# Shaping a nanobody against a DUF1905 protein

The target is a DUF1905 domain-containing protein from Actinomycetes.

Target sequence: MRFTFTNELWRWAARRELWTFVTLSPEADDQIVAMVGDMTNGWGSIRVDARVGQTSFRTSIFPAGDQGAYVLPVKRAVRDAEGLELGVRVTAEIVLVDF

Starting nanobody, numbered sequentially rather than by an antibody scheme: EVQLVESGGGLVQPGGSLRLSCAASGFTISDYFMSWVRQAPGKGLEWIGTIYDPGVIRYNPSLKSLVTISRDNSKNTLYLQMNSLRAEDTATYYCAAITLATIIGGSRKYDYWGQGTTVTVSS

Computed backbone of the complex, before any changes:
């Protein structure tokens, strides 16, 4: 089950650790919420295989931000490999794993 | 050094309410995602809910109407308010913590678990 979305790259500056994310589109978020409900094994996050540009990586999506939509972490190594800066629009593909 | 200690369990009548506490030491709970999980006798673990950030809380849909998760950062304590308790809510209740780094790494393991507090709902 593959989801594709485009949104701006943003940094979660309110935490001591400065992590960078792309919020899932409303369409992808709604589909995933309807599909997964509760997380397997008592978790509120979903493991995904993701691709941004030419870079593939595994991470988890989880609810964050004012609206509580799922967000995709985009680590420094991915940002460097793809030349991404904060505020640019990023297209990502994700596949849910072991949900 | 790191400890999560649940308290507030005990015997409660059906229809009653109970507030559980989870006191954390060795780390600051606002830096973690915090969850409540329960295990009824002879059953597997059942996720109750997770607080990710102030105002960002997700609950098990089956329990959503019965429970409220909150935290008090000044006391480094997580709370679980349970209302309208039933016999089926008899379980050991655990709090658990996971770092953002662990979630981002794709792990499904909590970094820390408490030892649990037992709630018995009986007449």
């Amino acid at each position: 089950m593959r989801f594709t979305f485009t949104n701006e790259l943003w940094r979660w500056a309110a935490r001591r650790e400065l992590w960078t994310f792309v919020t899932l589109s409303p369409e992808a978020d709604d589909q995933i919420v309807a599909m997964v409900g509760d997380m397997t094994n008592g978790w509120g996050s979903i493991r995904v295989d993701a691709r941004v540009g030419q870079t593939s990586f595994r991470t988890s999506i989880f609810p964050a931000g004012d609206q509580g939509a799922y967000v995709l972490p985009v680590k420094r190594a991915v940002r460097d490999a793809e030349g991404l800066e904060l505020g640019v629009r990023v297209t990502a593909e994700i596949v849910l794993v072991d949900f | 050094e790191v400890q999560l200690v649940e308290s507030g369990g005990g015997l409660v009548q059906p229809g009653g309410s109970l507030r559980l506490s989870c006191a954390a030491s060795g780390f600051t709970i606002s830096d973690y995602f915090m969850s409540w999980v329960r295990q009824a006798p002879g059953k597997g673990l059942e996720w109750i809910g997770t607080i990710y950030d102030p105002g960002v809380i997700r609950y098990n849909p089956s329990l959503k109407s019965l429970v409220t998760i909150s935290r008090d950062n000044s006391k480094n304590t997580l709370y679980l308010q349970m209302n309208s308790l039933r016999a089926e809510d008899t379980a050991t209740y655990y709090c658990a913590a996971i770092t953002l780094a662990t979630i981002i790494g794709g792990s499904r393991k909590y970094d820390y678990w408490g030892q649990g507090t037992t709630v018995t709902v009986s007449s």

All structures and shifts in binding here are computed predictions, unconfirmed by experiment.

## The CDR loops and the target's aromatic surface

The first variant, with the starting design as reference, is V56W/I98Y/Y110N. Binder V56 rests on target P63, I98 has no steady partner, and Y110 touches target W43 and hydrogen-bonds to target G42. Computed binding drops sharply. No reliable pose emerges, so the cause stays open.

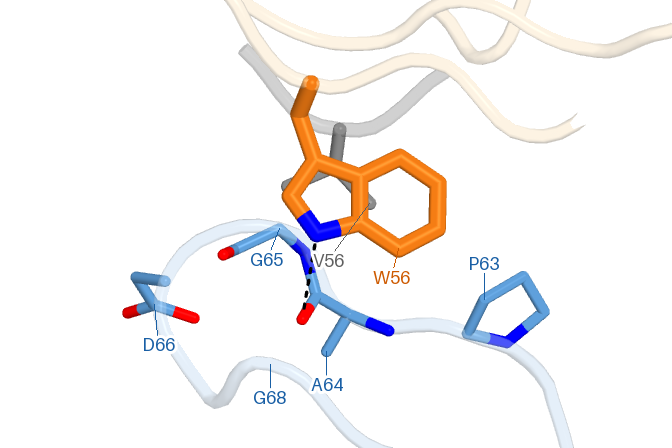
V56W near target P63 and G68, with the old side chain gray, the new orange and target residues blue. Each close-up shows one of several predicted models, with close polar atoms joined by dashes; some don't hold up in repeat predictions, and the text doesn't count them.

In G106A/K109E, the glycine's backbone bonds to target R47, while the lysine grazes target W43. Predicted binding is essentially unchanged. Alanine keeps the bond and reaches target R58 and T59, suggesting room for a methyl group.

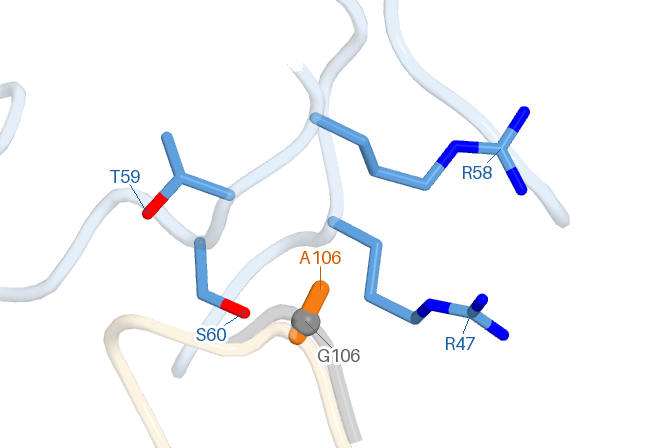
G106A beside target R47, R58, T59 and S60.

F33Y/D53N changes a ring lying against target W12 and F62, and an aspartate that touches target W12 and salt-bridges target R15. Computed binding goes down. The pose is uncertain, though neutral asparagine cannot form that salt bridge.

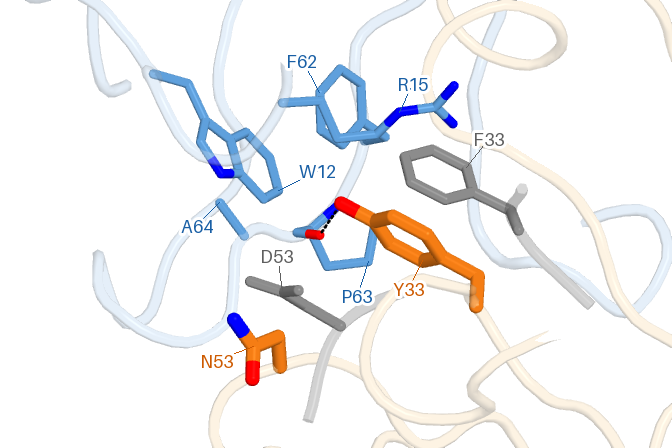
F33Y/D53N near target W12, R15 and F62.

I98Y/A101T alters the unengaged I98 and an alanine resting on target W19. Predicted binding holds about level, and the reference stays. T101 hydrogen-bonds to target E17, perhaps an even trade for the lost packing, while Y98 only brushes the target.

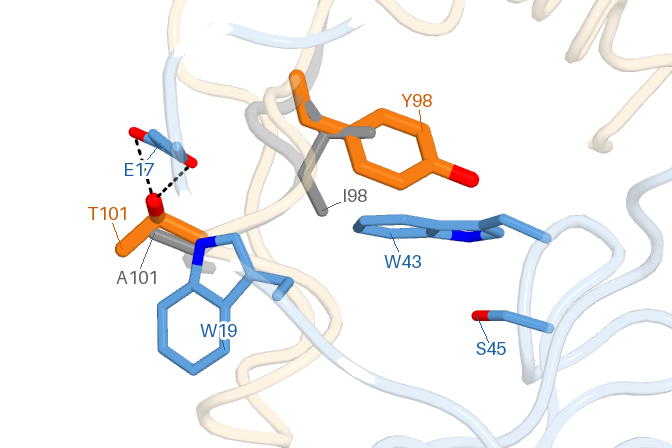
I98Y/A101T with target E17, W19, W43 and S45.

F33Y/D53I/I104V revisits the pair beside target W12 and shortens I104, which meets target W19, F21, P73 and K75. The model finds it less likely to bind. Y33 loses target W12, I53 the salt bridge and V104 target F21; any of these could matter.

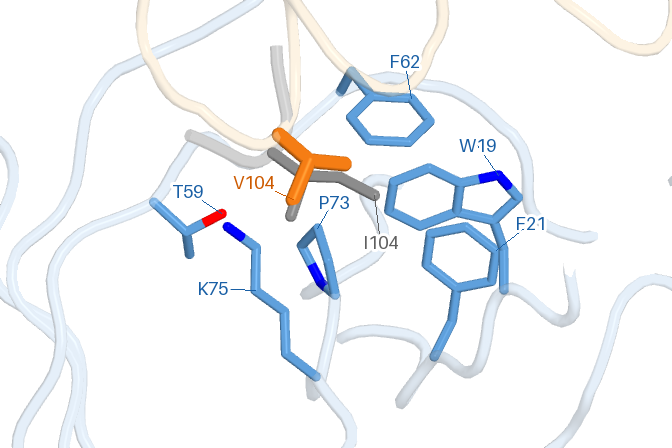
I104V among target W19, F21, P73 and K75.

Y52L/R58Y/R108E replaces a ring on target G44, F62 and P63, an arginine also on P63, and another against target W43, R47 and D98. Predicted binding is reduced. Without a dependable pose, lost aromatic packing is only a guess.

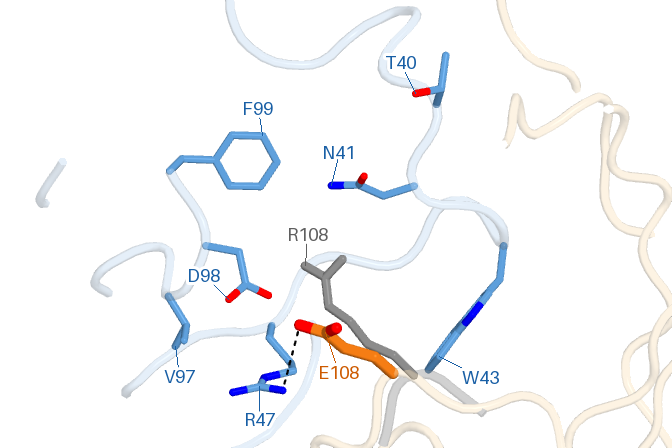
R108E near target W43, R47 and D98.

F33E/I98M/A101W changes the ring on target W12 and F62, the unengaged I98, and the alanine on target W19. Computed binding falls steeply. The complex cannot be placed reliably, but a charge plausibly suits that aromatic patch poorly.

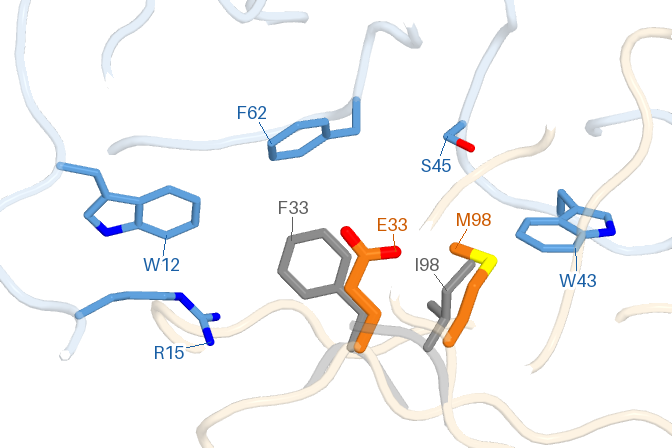
F33E/I98M laid onto the reference pose, near target W12, W43 and F62.

## CDR2 and the strand alongside CDR3

In Y52F/G106N, the tyrosine hydrogen-bonds to the backbone of target G44, and the glycine bonds to target R47. Computed binding goes up, making this the reference. F52 keeps the ring's packing without its hydrogen bonds, while N106 adds bonds to target T59 and S60. The hydroxyl seems dispensable, though either mutation could supply the gain.

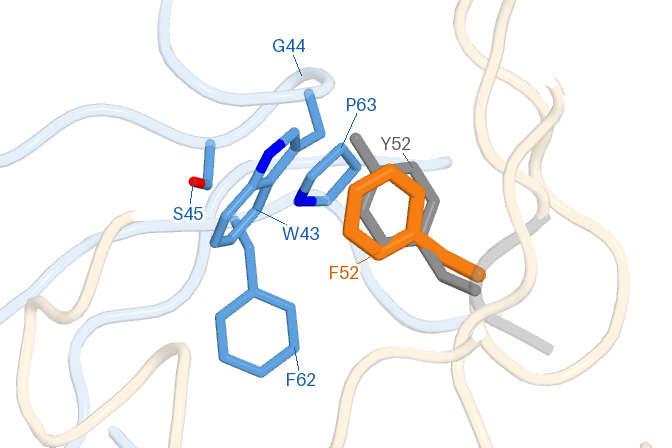
Y52F against target G44, F62 and P63.

I103V/I104A/N106G trims three residues: I103 on target W43 and F62, I104 on target W19, P73 and K75, and the new asparagine. Predicted binding improves, and all three carry forward. N106's extra bonds vanish, but A104 keeps its partners and V103 gains a backbone-to-backbone bond with target S60. Smaller side chains may let the loop settle against this strand.

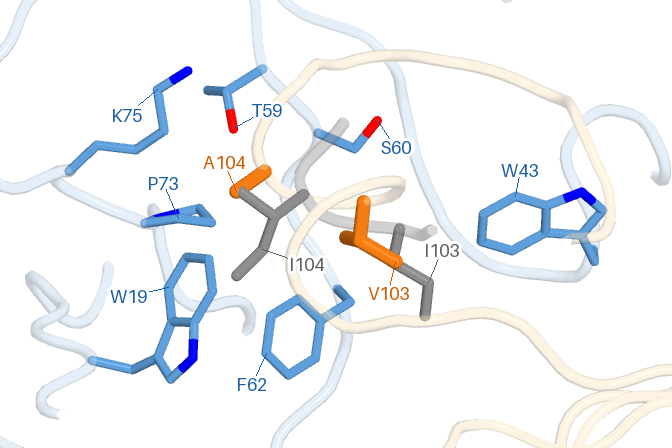
I103V/I104A beside target W19, S60, F62 and P73.

A104S/G105D/G106Y alters that alanine, a glycine skimming target R58 and T59, and the glycine bonded to target R47. Computed binding declines. Y106 reaches target V48, D49 and V97, yet V103 loses its new backbone pairing. Bulk may be displacing the loop.

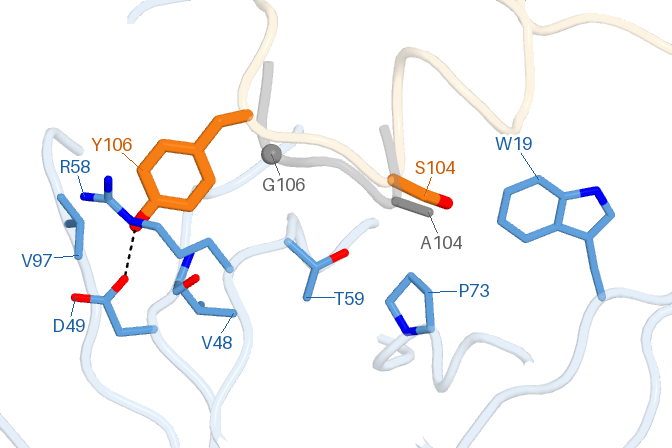
A104S/G106Y with target W19, D49, T59 and V97.

D53E/G105D/Y110V changes the aspartate on target W12, the lightly engaged G105, and the tyrosine on target W43. By the model it is more likely to bind, and it becomes the reference. E53 bonds to the backbone of target G65, D105 salt-bridges target K75, and binder V37 joins V110 on target W43. Charge pairing and a snugger tryptophan site may both contribute.

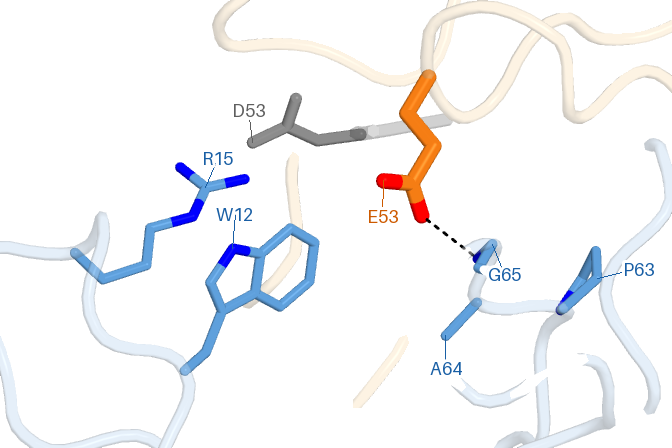
D53E near target W12, R15 and G65.

## Around the target's tryptophans

In D31S/A104R, the aspartate's backbone bonds to target R15, and the alanine sits on target W19 and P73. Predicted binding is greatly reduced. Those contacts survive, but R104 also meets target K75, so crowding or charge repulsion is plausible.

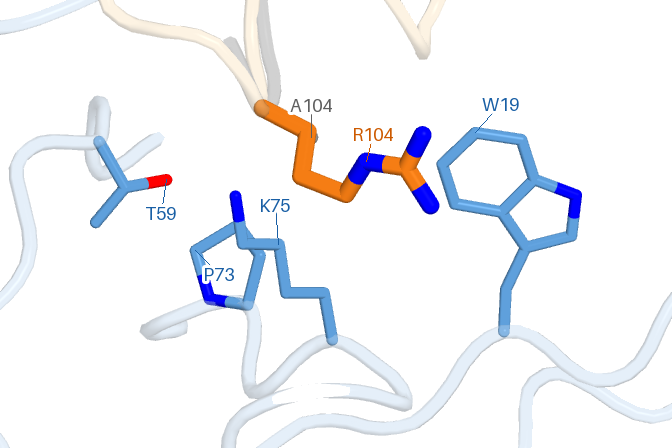
A104R beside target W19, P73 and K75.

A104N/V110Y changes the same alanine and the valine on target W43. Computed binding plunges. N104 keeps its backbone bond to target T59 but loses its packing, while Y110 touches target W43 and binder V37 no longer does. Both sites seem to favor compact nonpolar groups.

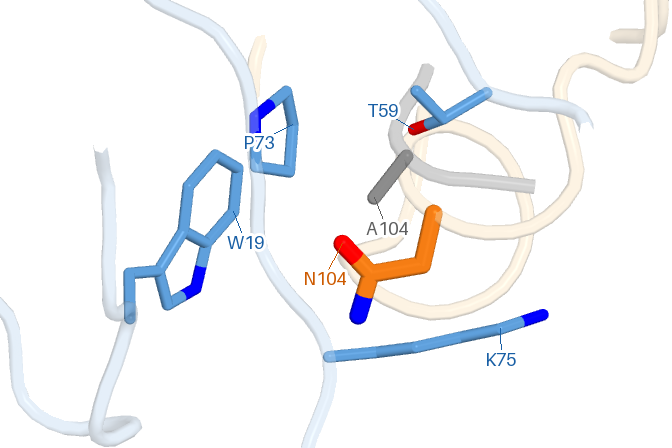
A104N near target W19, T59 and P73.

I98L/D105G/V110K alters two residues now touching target W43, plus the partner of target K75. The model rates it far less likely to bind and offers no trustworthy pose. Removing a salt bridge and putting lysine in a nonpolar cluster could each hurt.

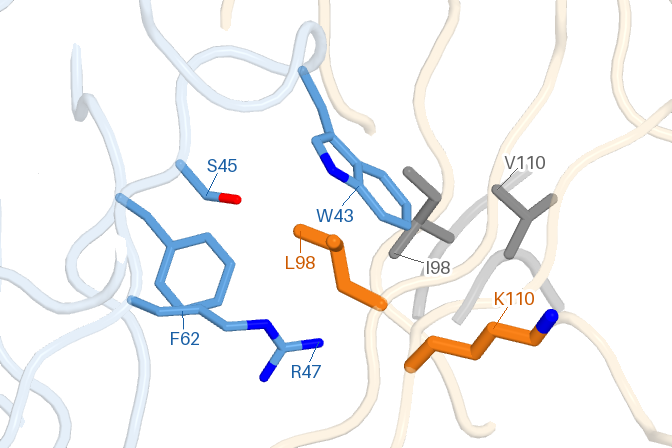
I98L/V110K around target W43 and R47.

In F33W/L100I, both original residues touch target W12 and F62, and the leucine also reaches target W19 and F21. Predicted binding drops heavily. W33 keeps its partners, whereas I100 loses target F21 and F62. Isoleucine branches nearer the backbone and may fit less well, though tryptophan's bulk could also count.

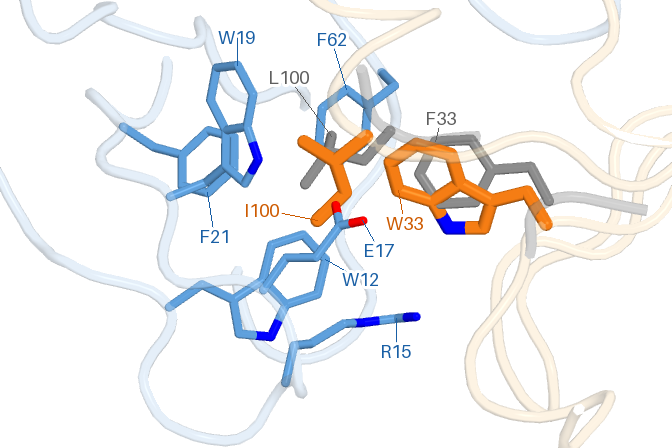
F33W/L100I among target W12, W19, F21 and F62.

## The rim and the core

G55R/T99S changes two residues with no steady hold on the target. Computed binding rises, and this variant takes over as reference. Neither new residue makes lasting contact; binder E53 picks up target W12 and binder R108 loses a bond to target N41. The contacts do not clearly explain the gain.

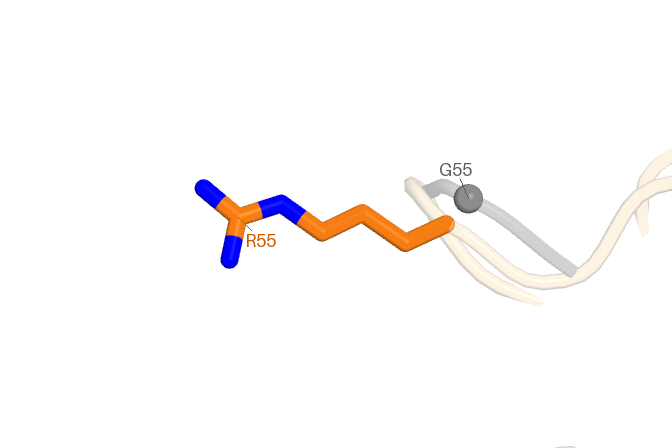
G55R, with no target residue close enough to draw.

F33V/F52T/V103I replaces three residues that meet target F62. Predicted binding is reduced. All still reach it, but V33 loses target W12, and T52 trades packing on target G44 and P63 for a hydrogen bond to the latter's backbone. The two rings probably cover this surface better.

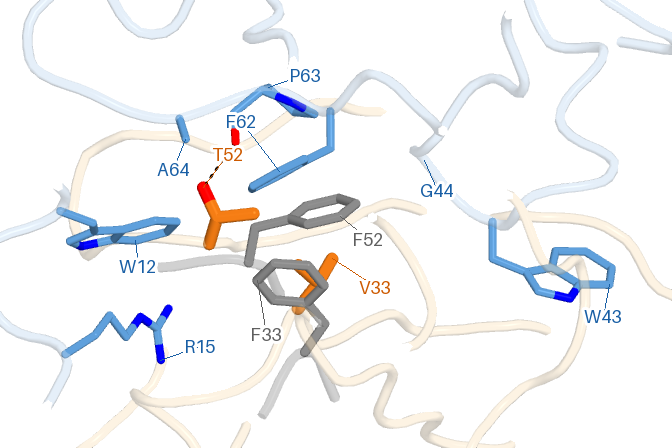
F33V/F52T near target W12, G44, F62 and P63.

R55G/K109E/V110Y changes two residues without steady partners and the valine on target W43. Computed binding goes down. Y110 touches that tryptophan, but binder V37 again loses it, hinting that tyrosine keeps it from the framework.

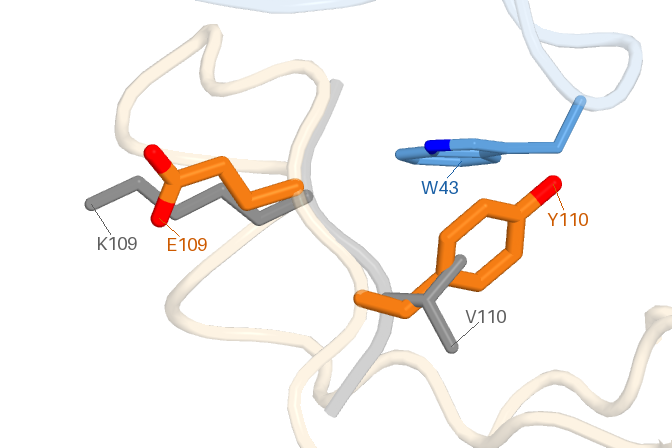
K109E/V110Y beside target W43.

D105L/G106W replaces the aspartate paired with target K75 and the glycine bonded to target R47. Predicted binding falls sharply. W106 spreads across target R58, T59 and V97, but the salt bridge and V103's backbone pairing disappear. As with Y106, added contact may come at the cost of loop alignment.

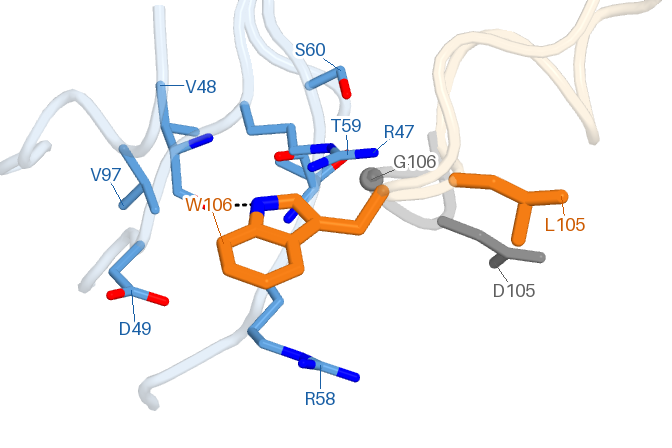
D105L/G106W along target R47, T59, S60 and V97.

## The whole interface

The best design carries Y52F/D53E/G55R/T99S/I103V/I104A/G105D/Y110V. Its modelled interface is confident, and its predicted binding is far better than at the start.

Final sequence: EVQLVESGGGLVQPGGSLRLSCAASGFTISDYFMSWVRQAPGKGLEWIGTIFEPRVIRYNPSLKSLVTISRDNSKNTLYLQMNSLRAEDTATYYCAAISLATVADGSRKVDYWGQGTTVTVSS

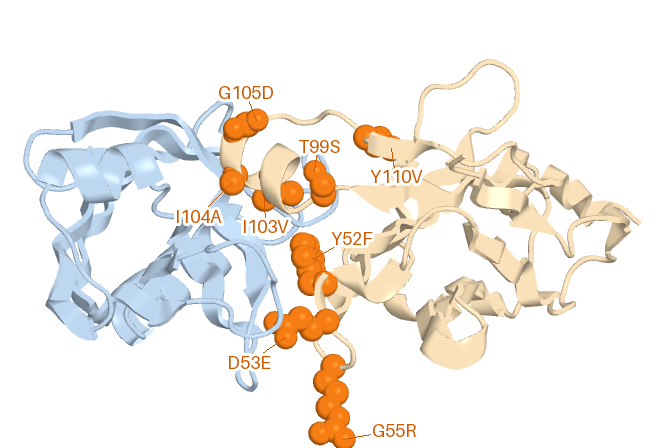
The final complex, with the target pale blue, the binder pale orange and mutated side chains as orange spheres.

Because mutations came in groups, single-position preferences are inferences. The predictions favor hydrophobic cover around target F62, from phenylalanines at binder 33 and 52 and leucine at 100. They also favor a compact valine at 110, which joins binder V37, W47, I98 and W113 around target W43.

Along target T59 and S60, the model prefers backbone bonding through modest nonpolar residues, V103 and A104, with a small residue at 106. Acidic side chains fit at 105, pairing with target K75, and at 53, reaching the backbone of target G65.

The predictions argue against replacing F33, shrinking the ring at 52, putting polar or charged residues at 104 or 110, and placing large aromatics at 106, even when they add contacts.